# Recognizing a helix on a CHAP domain with a nanobody

This site on a CHAP domain-containing protein from Pseudomonadota posed a problem of mixed chemistry. A helix displayed a small nonpolar patch of alanine and isoleucine, bordered by charged side chains that are costly to remove from water.

Target sequence: MADPINETAARIIAACESNWDAWKSDCSGFLKAVASDLGVLLQGNANAIGNYLENAADWQNLGTDKATAQMRANSGMLVVGSLNASGHGHVVVIVATDAAHVQPVGYWGRFGSVGRKNTTINYSWNNADLAQVKFYARTIF

Starting nanobody: EVQLVESGGGVVQPGGSLRLSCVASRIPISLLFVAWYRQTPGNQRDWLATIISDDLLLYADSVKGRFTVSRDNAKNTVYLQMNSLRPEDTALYYCRDLKSDYWGQGTLVTVSS

Backbone model:
């Protein structure tokens, strides 16, 4: 049963598409650019963003709850998947989908390479790391 | 500045079909993210569907399975195909460019038995 899709979810996807060509090779840069278009300020690299989101009052900490992360994205919230790592962490934007998936659907840049757009986040992390990804959601607009 | 003009509204019986058009000018439709809305008197505009690309389409639950959005870049047009129409679909239908927030003037659809 697919979660209902809110109108604001389309604006988040539009922000991701608009920023793709410029930021597809920079995960934290991509997230910051998307967030900025949506009126949300995020700063620093992926680890710094992850540390910030964990305790930020205006973000809901969803833990590793993938189903809730997808539901919040469908409802029109800005949803971030984050995992800190030595050196560079990684962050993704979770987006709405009308299809059933085991893993959340997202957009991300990737440092030193090219990220992916509108696909499941198992392409962003190996299985062990994927189990540890934390999700955060906030309202926008 | 983009301009959008809706057309294709009319009177149709319940169960019927109708295709609305949203023609863009001054900017190629392929550069726009176009959404369809409808409005009844005294109510807010209800979101129906958005086309971001030919492969990236979003629908409100109320119309999913009955309405299909598509586009034809050569004609600079986005379409809303409405099937299995019901009296509750009677409304003024608008298209909107999400990048510029430009709204069309609307086209009236009446579904009456």
């Amino acid at each position: 049963m697919a979660d209902p899709i809110n109108e604001t979810a389309a604006r988040i996807i539009a922000a991701c598409e608009s920023n793709w060509d410029a930021w597809k090779s920079d995960c934290s840069g991509f997230l910051k650019a998307v967030a900025s278009d949506l009126g949300v300020l995020l700063q620093g690299n992926a680890n710094a963003i992850g540390n910030y989101l964990e305790n930020a009052a205006d973000w809901q900490n969803l833990g590793t709850d993938k189903a809730t992360a997808q539901m919040r994205a469908n409802s029109g919230m800005l949803v971030v998947g984050s995992l800190n790592a030595s050196g560079h962490g990684h962050v993704v934007v979770i987006v709405a989908t009308d299809a059933a998936h085991v893993q959340p659907v997202g957009y991300w840049g990737r440092f030193g390479s090219v990220g992916r757009k509108n696909t499941t986040i198992n392409y962003s992390w190996n299985n062990a790391d994927l189990a540890q990804v934390k999700f955060y959601a906030r309202t926008i607009f | 500045e983009v301009q959008l003009v809706e057309s294709g509204g009319g009177v149709v019986q319940p169960g019927g079909s109708l295709r609305l058009s949203c023609v863009a000018s001054r900017i190629p439709i392929s550069l726009l993210f176009v959404a369809w809305y409808r409005q009844t008197p005294g109510n807010q505009r209800d979101w129906l569907a958005t086309i971001i690309s030919d492969d990236l389409l979003l629908y409100a639950d109320s119309v999913k399975g009955r309405f299909t959005v598509s586009r034809d870049n050569a004609k600079n047009t986005v379409y809303l195909q409405m099937n299995s129409l019901r009296p509750e679909d009677t409304a003024l239908y608008y298209c909107r460019d999400l990048k510029s927030d430009y709204w069309g003037q609307g086209t009236l659809v009446t579904v009456s038995s």

All structures and binding outcomes were computed, with none measured at the bench. Numbering ran sequentially along each chain, without an antibody scheme.

Initially, the binder's Phe33, Thr50, Ile52, Leu56 and Leu58 covered target Ala10, Ile13, Ala14 and Glu17. In the framework, Tyr37 hydrogen-bonded to target Glu7, Trp47 lay against target Ile5 and Glu7, and Lys64 paired with target Asp98. From CDR3, Arg96 and Asp101 formed salt bridges with target Glu7 and Arg11, respectively.

## CDR2 and the nonpolar patch

In round 1, leucine 58 to tyrosine and leucine 98 to isoleucine were together predicted to be helpful, and the variant became the current lead. Tyr58 kept leucine's contacts with target Ala10 and Ile13, while Ile98 grazed target Ala14 as well as Arg11. Elsewhere, the binder lost its Asp101 salt bridge and some packing by Trp47 and Leu56, so the contacts did not readily explain the gain.

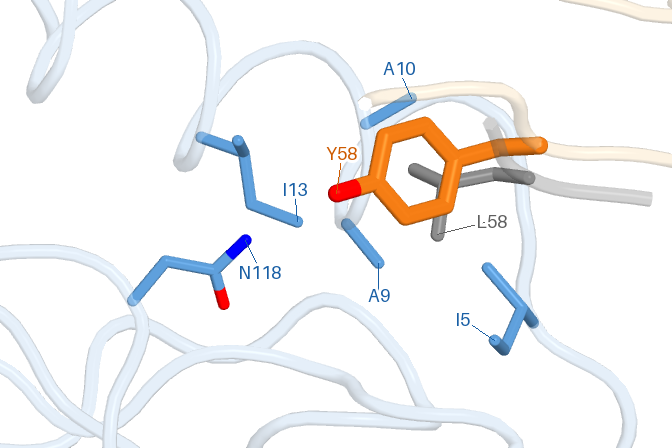
Leucine 58 to tyrosine, with the old side chain gray, the new one orange and target residues, including Ala10 and Ile13, blue. In every panel, a dashed line is a polar contact in that particular model; a bond that most other predictions lack is treated as absent in the text.

Round 2 changed tyrosine 58 to phenylalanine and tyrosine 59 to phenylalanine, and underperformed in silico. Phe58 retained the helix contacts and added target Ile5, which position 59 still only brushed. Either missing hydroxyl may have mattered, but the contacts revealed no cause.

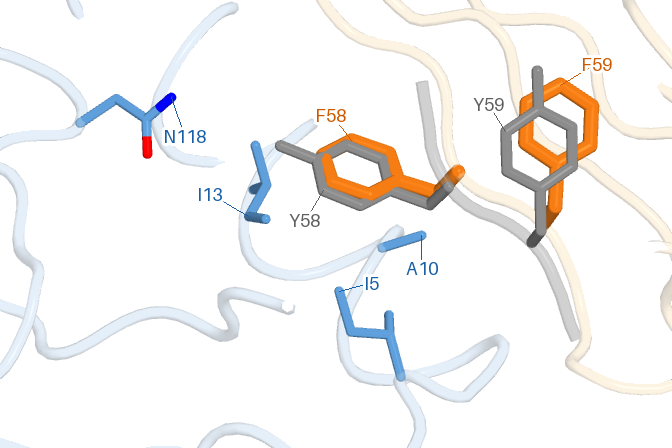
Tyrosines 58 and 59 to phenylalanine, with target Ile5, Ala10 and Ile13.

Round 3 combined isoleucine 52 to leucine, leucine 56 to proline and arginine 96 to phenylalanine, and was predicted to be severely damaging. Previously, Ile52 had covered target Ile13, Ala14 and Glu17, Leu56 had met Glu17, and Arg96 had paired with Glu7. The variant could not be placed reliably. Altered branching, a constrained backbone or the lost charge could each have contributed.

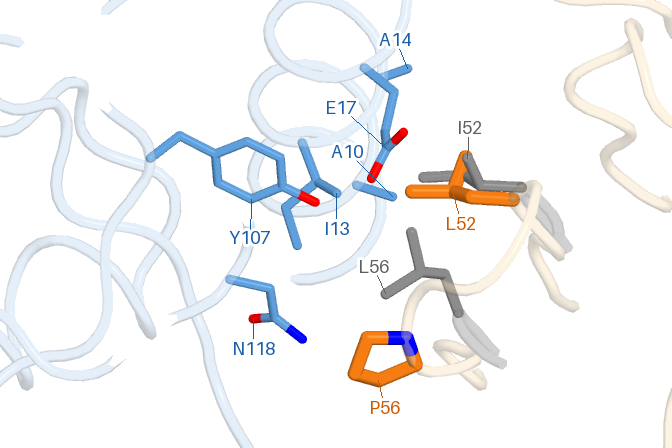
Isoleucine 52 to leucine and leucine 56 to proline, with target Ile13, Ala14 and Glu17.

## CDR3 and the borders of the patch

In round 4, aspartate 101 to proline outperformed the current lead in silico and was kept. Neither residue held a steady contact with the target. Any benefit was therefore probably indirect, perhaps because proline's ring restricted CDR3 to a suitable shape.

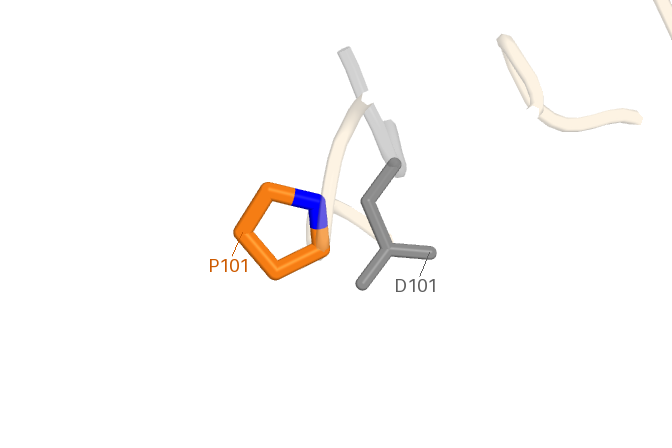
Aspartate 101 to proline, with no target residue near enough to draw.

Round 5 brought leucine 31 to arginine, serine 53 to threonine and tyrosine 58 to leucine, a set predicted to be advantageous and carried forward. Position 31 still had no steady partner, Thr53 newly grazed target Glu17, and Leu58 covered target Ile5, Ala10 and Ile13, as tyrosine had by then. The binder's Trp47, Ile52 and Leu56 gained packing against target Ile5, Ala10 and Ile13, respectively. This suggested a closer nonpolar fit, although no single edit could be credited.

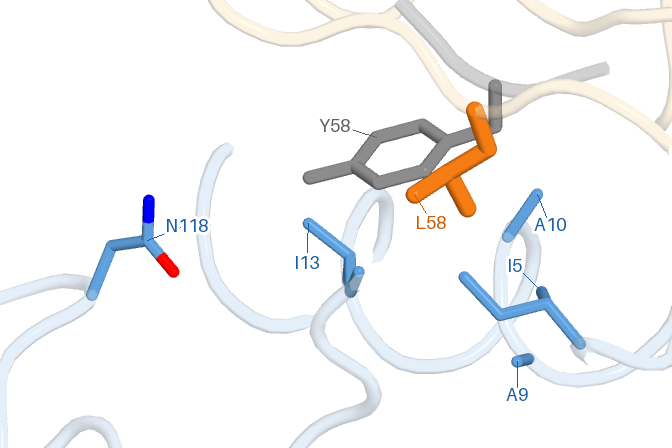
Tyrosine 58 to leucine, with target Ile5, Ala10 and Ile13.

Threonine 50 to asparagine and isoleucine 98 to asparagine, in round 6, were jointly predicted to be harmful. The positions kept their respective target partners, Ala10 and Arg11. Binder Phe33 and Trp47 gained contacts, but Ile52 left target Ala10 and Leu58 left target Ile5. Polar amides may have been poor substitutes for branched side chains lying against hydrocarbon.

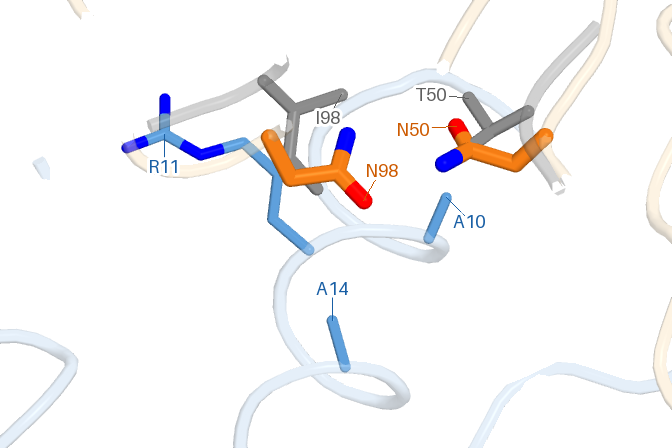
Threonine 50 and isoleucine 98 to asparagine, with target Ala10, Arg11 and Ala14.

Round 7 changed only isoleucine 98 to lysine and underperformed badly in silico. Isoleucine had rested against target Arg11, whereas the lysine variant had no dependable binding geometry. Repulsion between neighboring positive charges was a plausible cause.

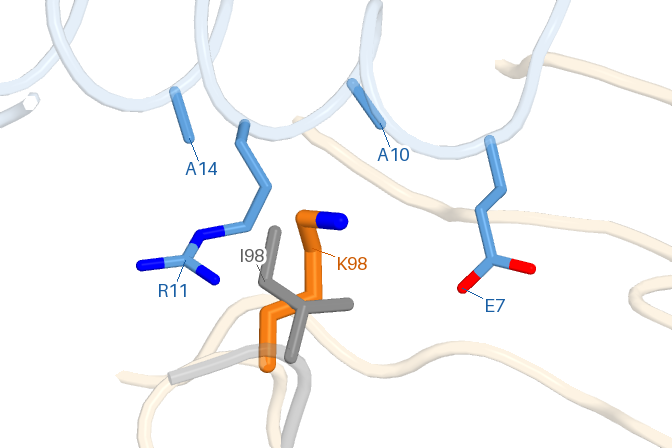
Isoleucine 98 to lysine, overlaid on the earlier pose, with target Glu7 and Arg11.

In round 8, proline 101 to asparagine was predicted to be harmful. Neither side chain engaged the target steadily. Proline had now surpassed both a charged and a neutral residue, which suggested a backbone effect beyond simple removal of aspartate's charge.

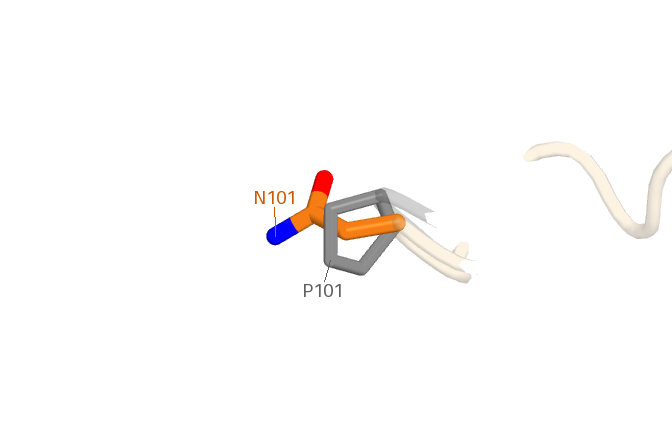
Proline 101 to asparagine, with no target residue within drawing range.

## The charged flanks of the helix

Round 9 joined leucine 56 to arginine, arginine 96 to glutamate and isoleucine 98 to threonine, and was predicted to be very damaging. Arg56 kept leucine's contact with target Ile13, adding a salt bridge to Glu17 and a hydrogen bond to Asn118. Glu96 paired with target Arg11, where Arg96 had only skimmed Glu7. However, Thr98 made scant contact with Arg11, and binder Thr50 and Ile52 both left target Ala10. The new polar bonds apparently could not repay the lost packing.

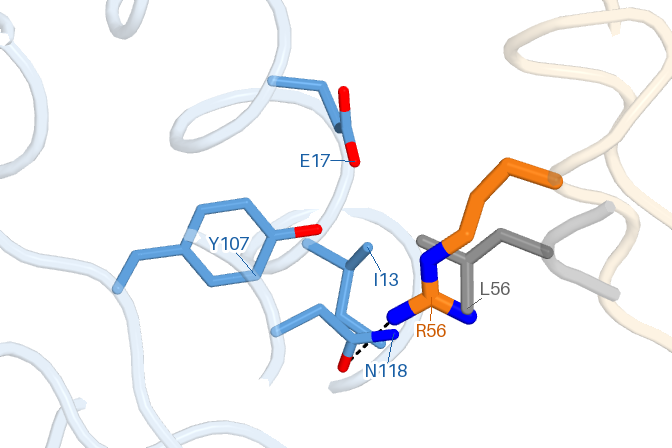
Leucine 56 to arginine, with target Ile13, Glu17 and Asn118.

With leucine 56 to lysine, leucine 58 to tyrosine and arginine 96 to tyrosine, round 10 greatly underperformed in silico. Both leucines had lain against target Ile13, and Arg96 had lightly met Glu7. No trustworthy complex emerged, leaving the responsible edit unknown.

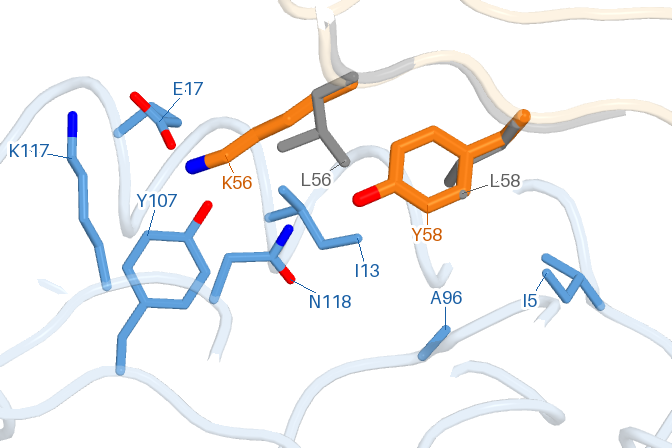
Leucine 56 to lysine and leucine 58 to tyrosine, overlaid on the earlier pose, with target Ile5, Ile13 and Glu17.

Lysine 99 to arginine, in round 11, was predicted to be harmless but brought no clear gain and was not kept. Lysine had brushed target Arg11, and arginine also brushed Ser18. Conserving the charge at such a marginal contact probably changed little.

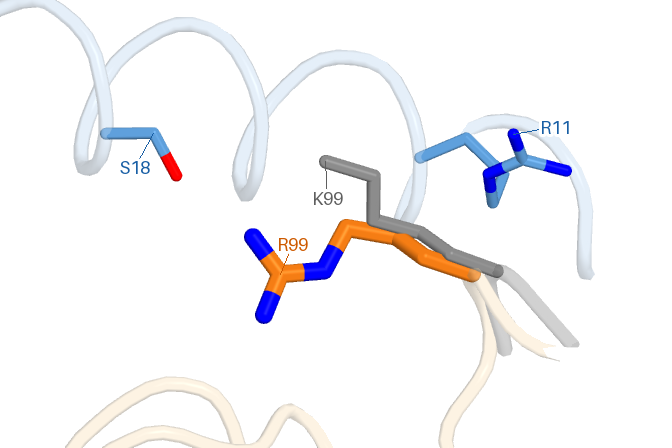
Lysine 99 to arginine, with target Arg11 and Ser18.

## The patch and its neighboring loops

Round 12 introduced threonine 50 to valine, leucine 56 to lysine and arginine 96 to asparagine, together predicted to be harmful. Lys56 stayed on target Ile13 and hydrogen-bonded to target Asn118 and the backbone of target Ala96. Meanwhile, Val50 loosened against target Ala10, Ile52 lost that contact, and binder Asn96 had no steady partner. Poorer coverage of Ala10 may again have outweighed added polar bonds.

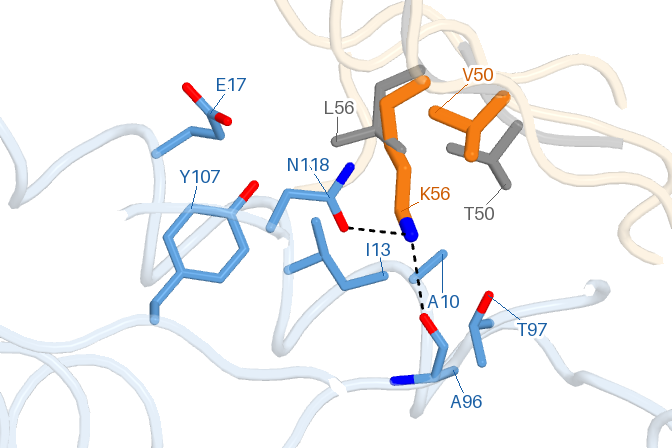
Threonine 50 to valine and leucine 56 to lysine, with target Ala10, Ala96 and Asn118.

In round 13, leucine 58 to isoleucine with arginine 96 to methionine underperformed by a wide margin in silico. Ile58 kept target Ala10 and Ile13 but lost Ile5, and Met96 lacked arginine's light touch on target Glu7. Binder Trp47 shifted from target Ile5 to Asn6, while Thr50 and Ile52 left Ala10. Either edit could have disturbed the seating of this face.

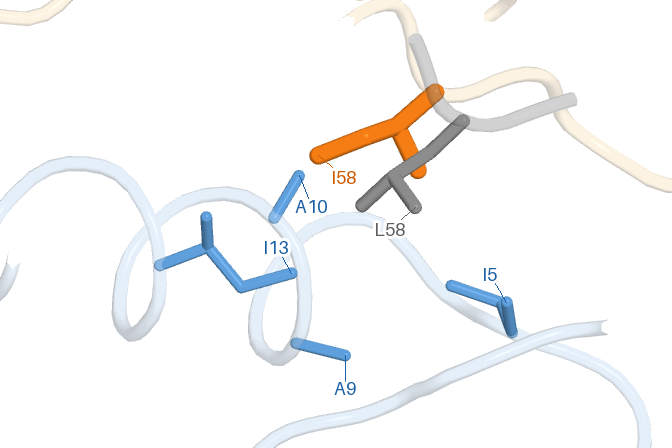
Leucine 58 to isoleucine, with target Ile5, Ala10 and Ile13.

Leucine 58 to arginine, alone in round 14, was predicted to be strongly damaging. Arginine preserved the contacts with target Ile5, Ala10 and Ile13 and added a hydrogen bond to the backbone of target Ala96. Other binder residues gained packing too, so the contacts did not explain the loss. One possibility was the cost of burying a charge against nonpolar surface.

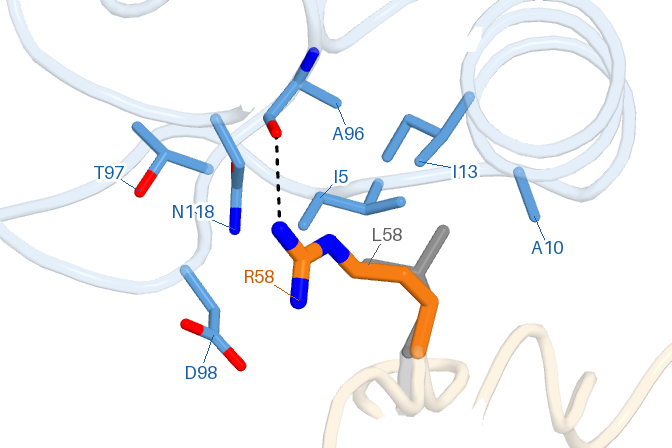
Leucine 58 to arginine, with target Ile5, Ile13 and Ala96.

Round 15 combined isoleucine 52 to threonine, arginine 96 to leucine and isoleucine 98 to leucine, and was predicted to be very harmful. In the current lead, Ile52 spanned target Ala10, Ile13, Ala14 and Glu17, Arg96 grazed Glu7, and Ile98 rested on Arg11. The variant's placement was uncertain. A smaller, polar residue at 52 may have weakened the central packing, but that edit was not isolated.

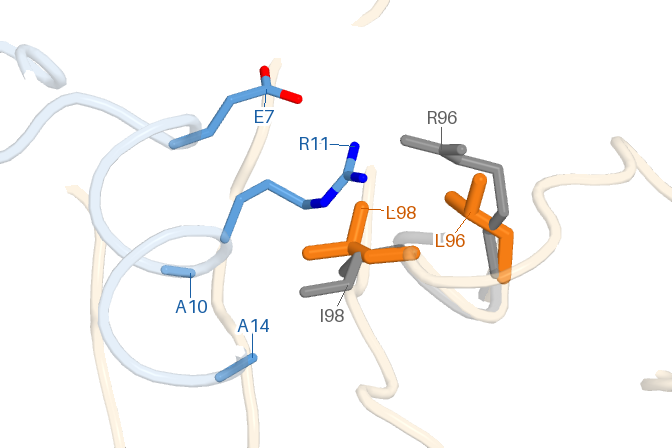
Arginine 96 and isoleucine 98 to leucine, overlaid on the earlier pose, with target Glu7 and Arg11.

In round 16, phenylalanine 33 to tryptophan, isoleucine 52 to phenylalanine and leucine 58 to tyrosine underperformed sharply in silico. Phe33 had covered target Ala14, with Ile52 and Leu58 across the adjoining patch. No reliable arrangement was found for the variant, perhaps because the larger rings together crowded the helix.

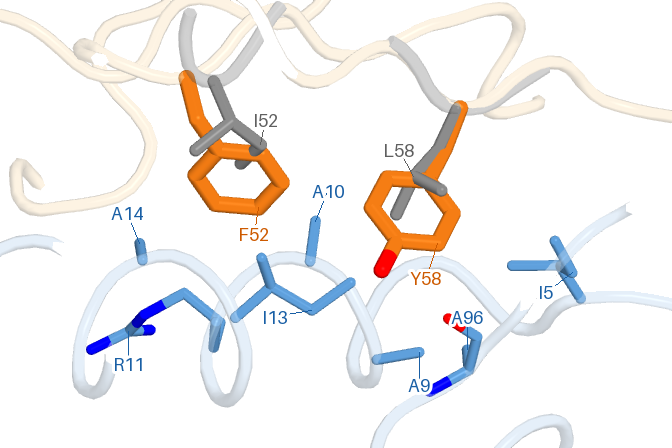
Isoleucine 52 to phenylalanine and leucine 58 to tyrosine, overlaid on the earlier pose, with target Ala10, Ile13 and Ala14.

## The whole interface

The best design was the lead from round 5, which far outperformed the start in silico and had a confidently predicted interface. It carried leucine 31 to arginine, serine 53 to threonine, leucine 98 to isoleucine and aspartate 101 to proline, with position 58 restored to leucine.

Final nanobody: EVQLVESGGGVVQPGGSLRLSCVASRIPISRLFVAWYRQTPGNQRDWLATIITDDLLLYADSVKGRFTVSRDNAKNTVYLQMNSLRPEDTALYYCRDIKSPYWGQGTLVTVSS

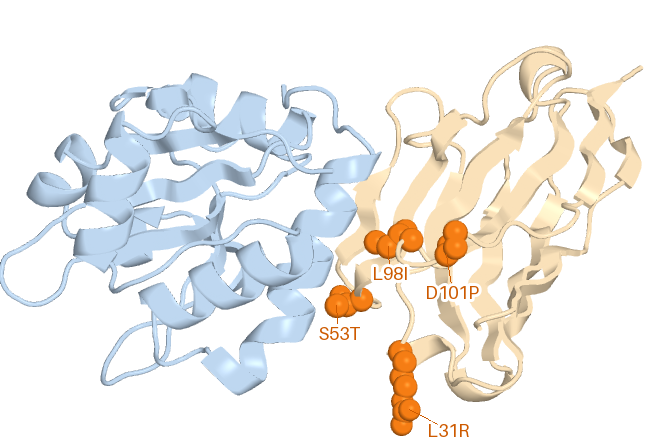
The final complex, with the target pale blue, the binder pale orange and side chains differing from the start as orange spheres.

The predictions favored a compact, largely nonpolar face over target Ile5, Ala10, Ile13 and Ala14: aliphatic Ile52, Leu56 and Leu58, small Thr50, and aromatic Phe33 and Trp47. Binder Tyr37 and Lys64 supplied polar bonds to target Glu7 and Asp98, though neither was varied. In CDR3, the preference was for isoleucine at 98, against target Arg11, and proline at 101, outside direct contact.

The predictions most clearly disfavored positive charge at binder positions 58 and 98. They also went against combinations that added aromatic bulk over the helix or traded packing on target Ala10 for peripheral polar bonds. Every variant replacing binder Arg96 underperformed, which argued for keeping it despite its slight final contact, although it was never edited alone.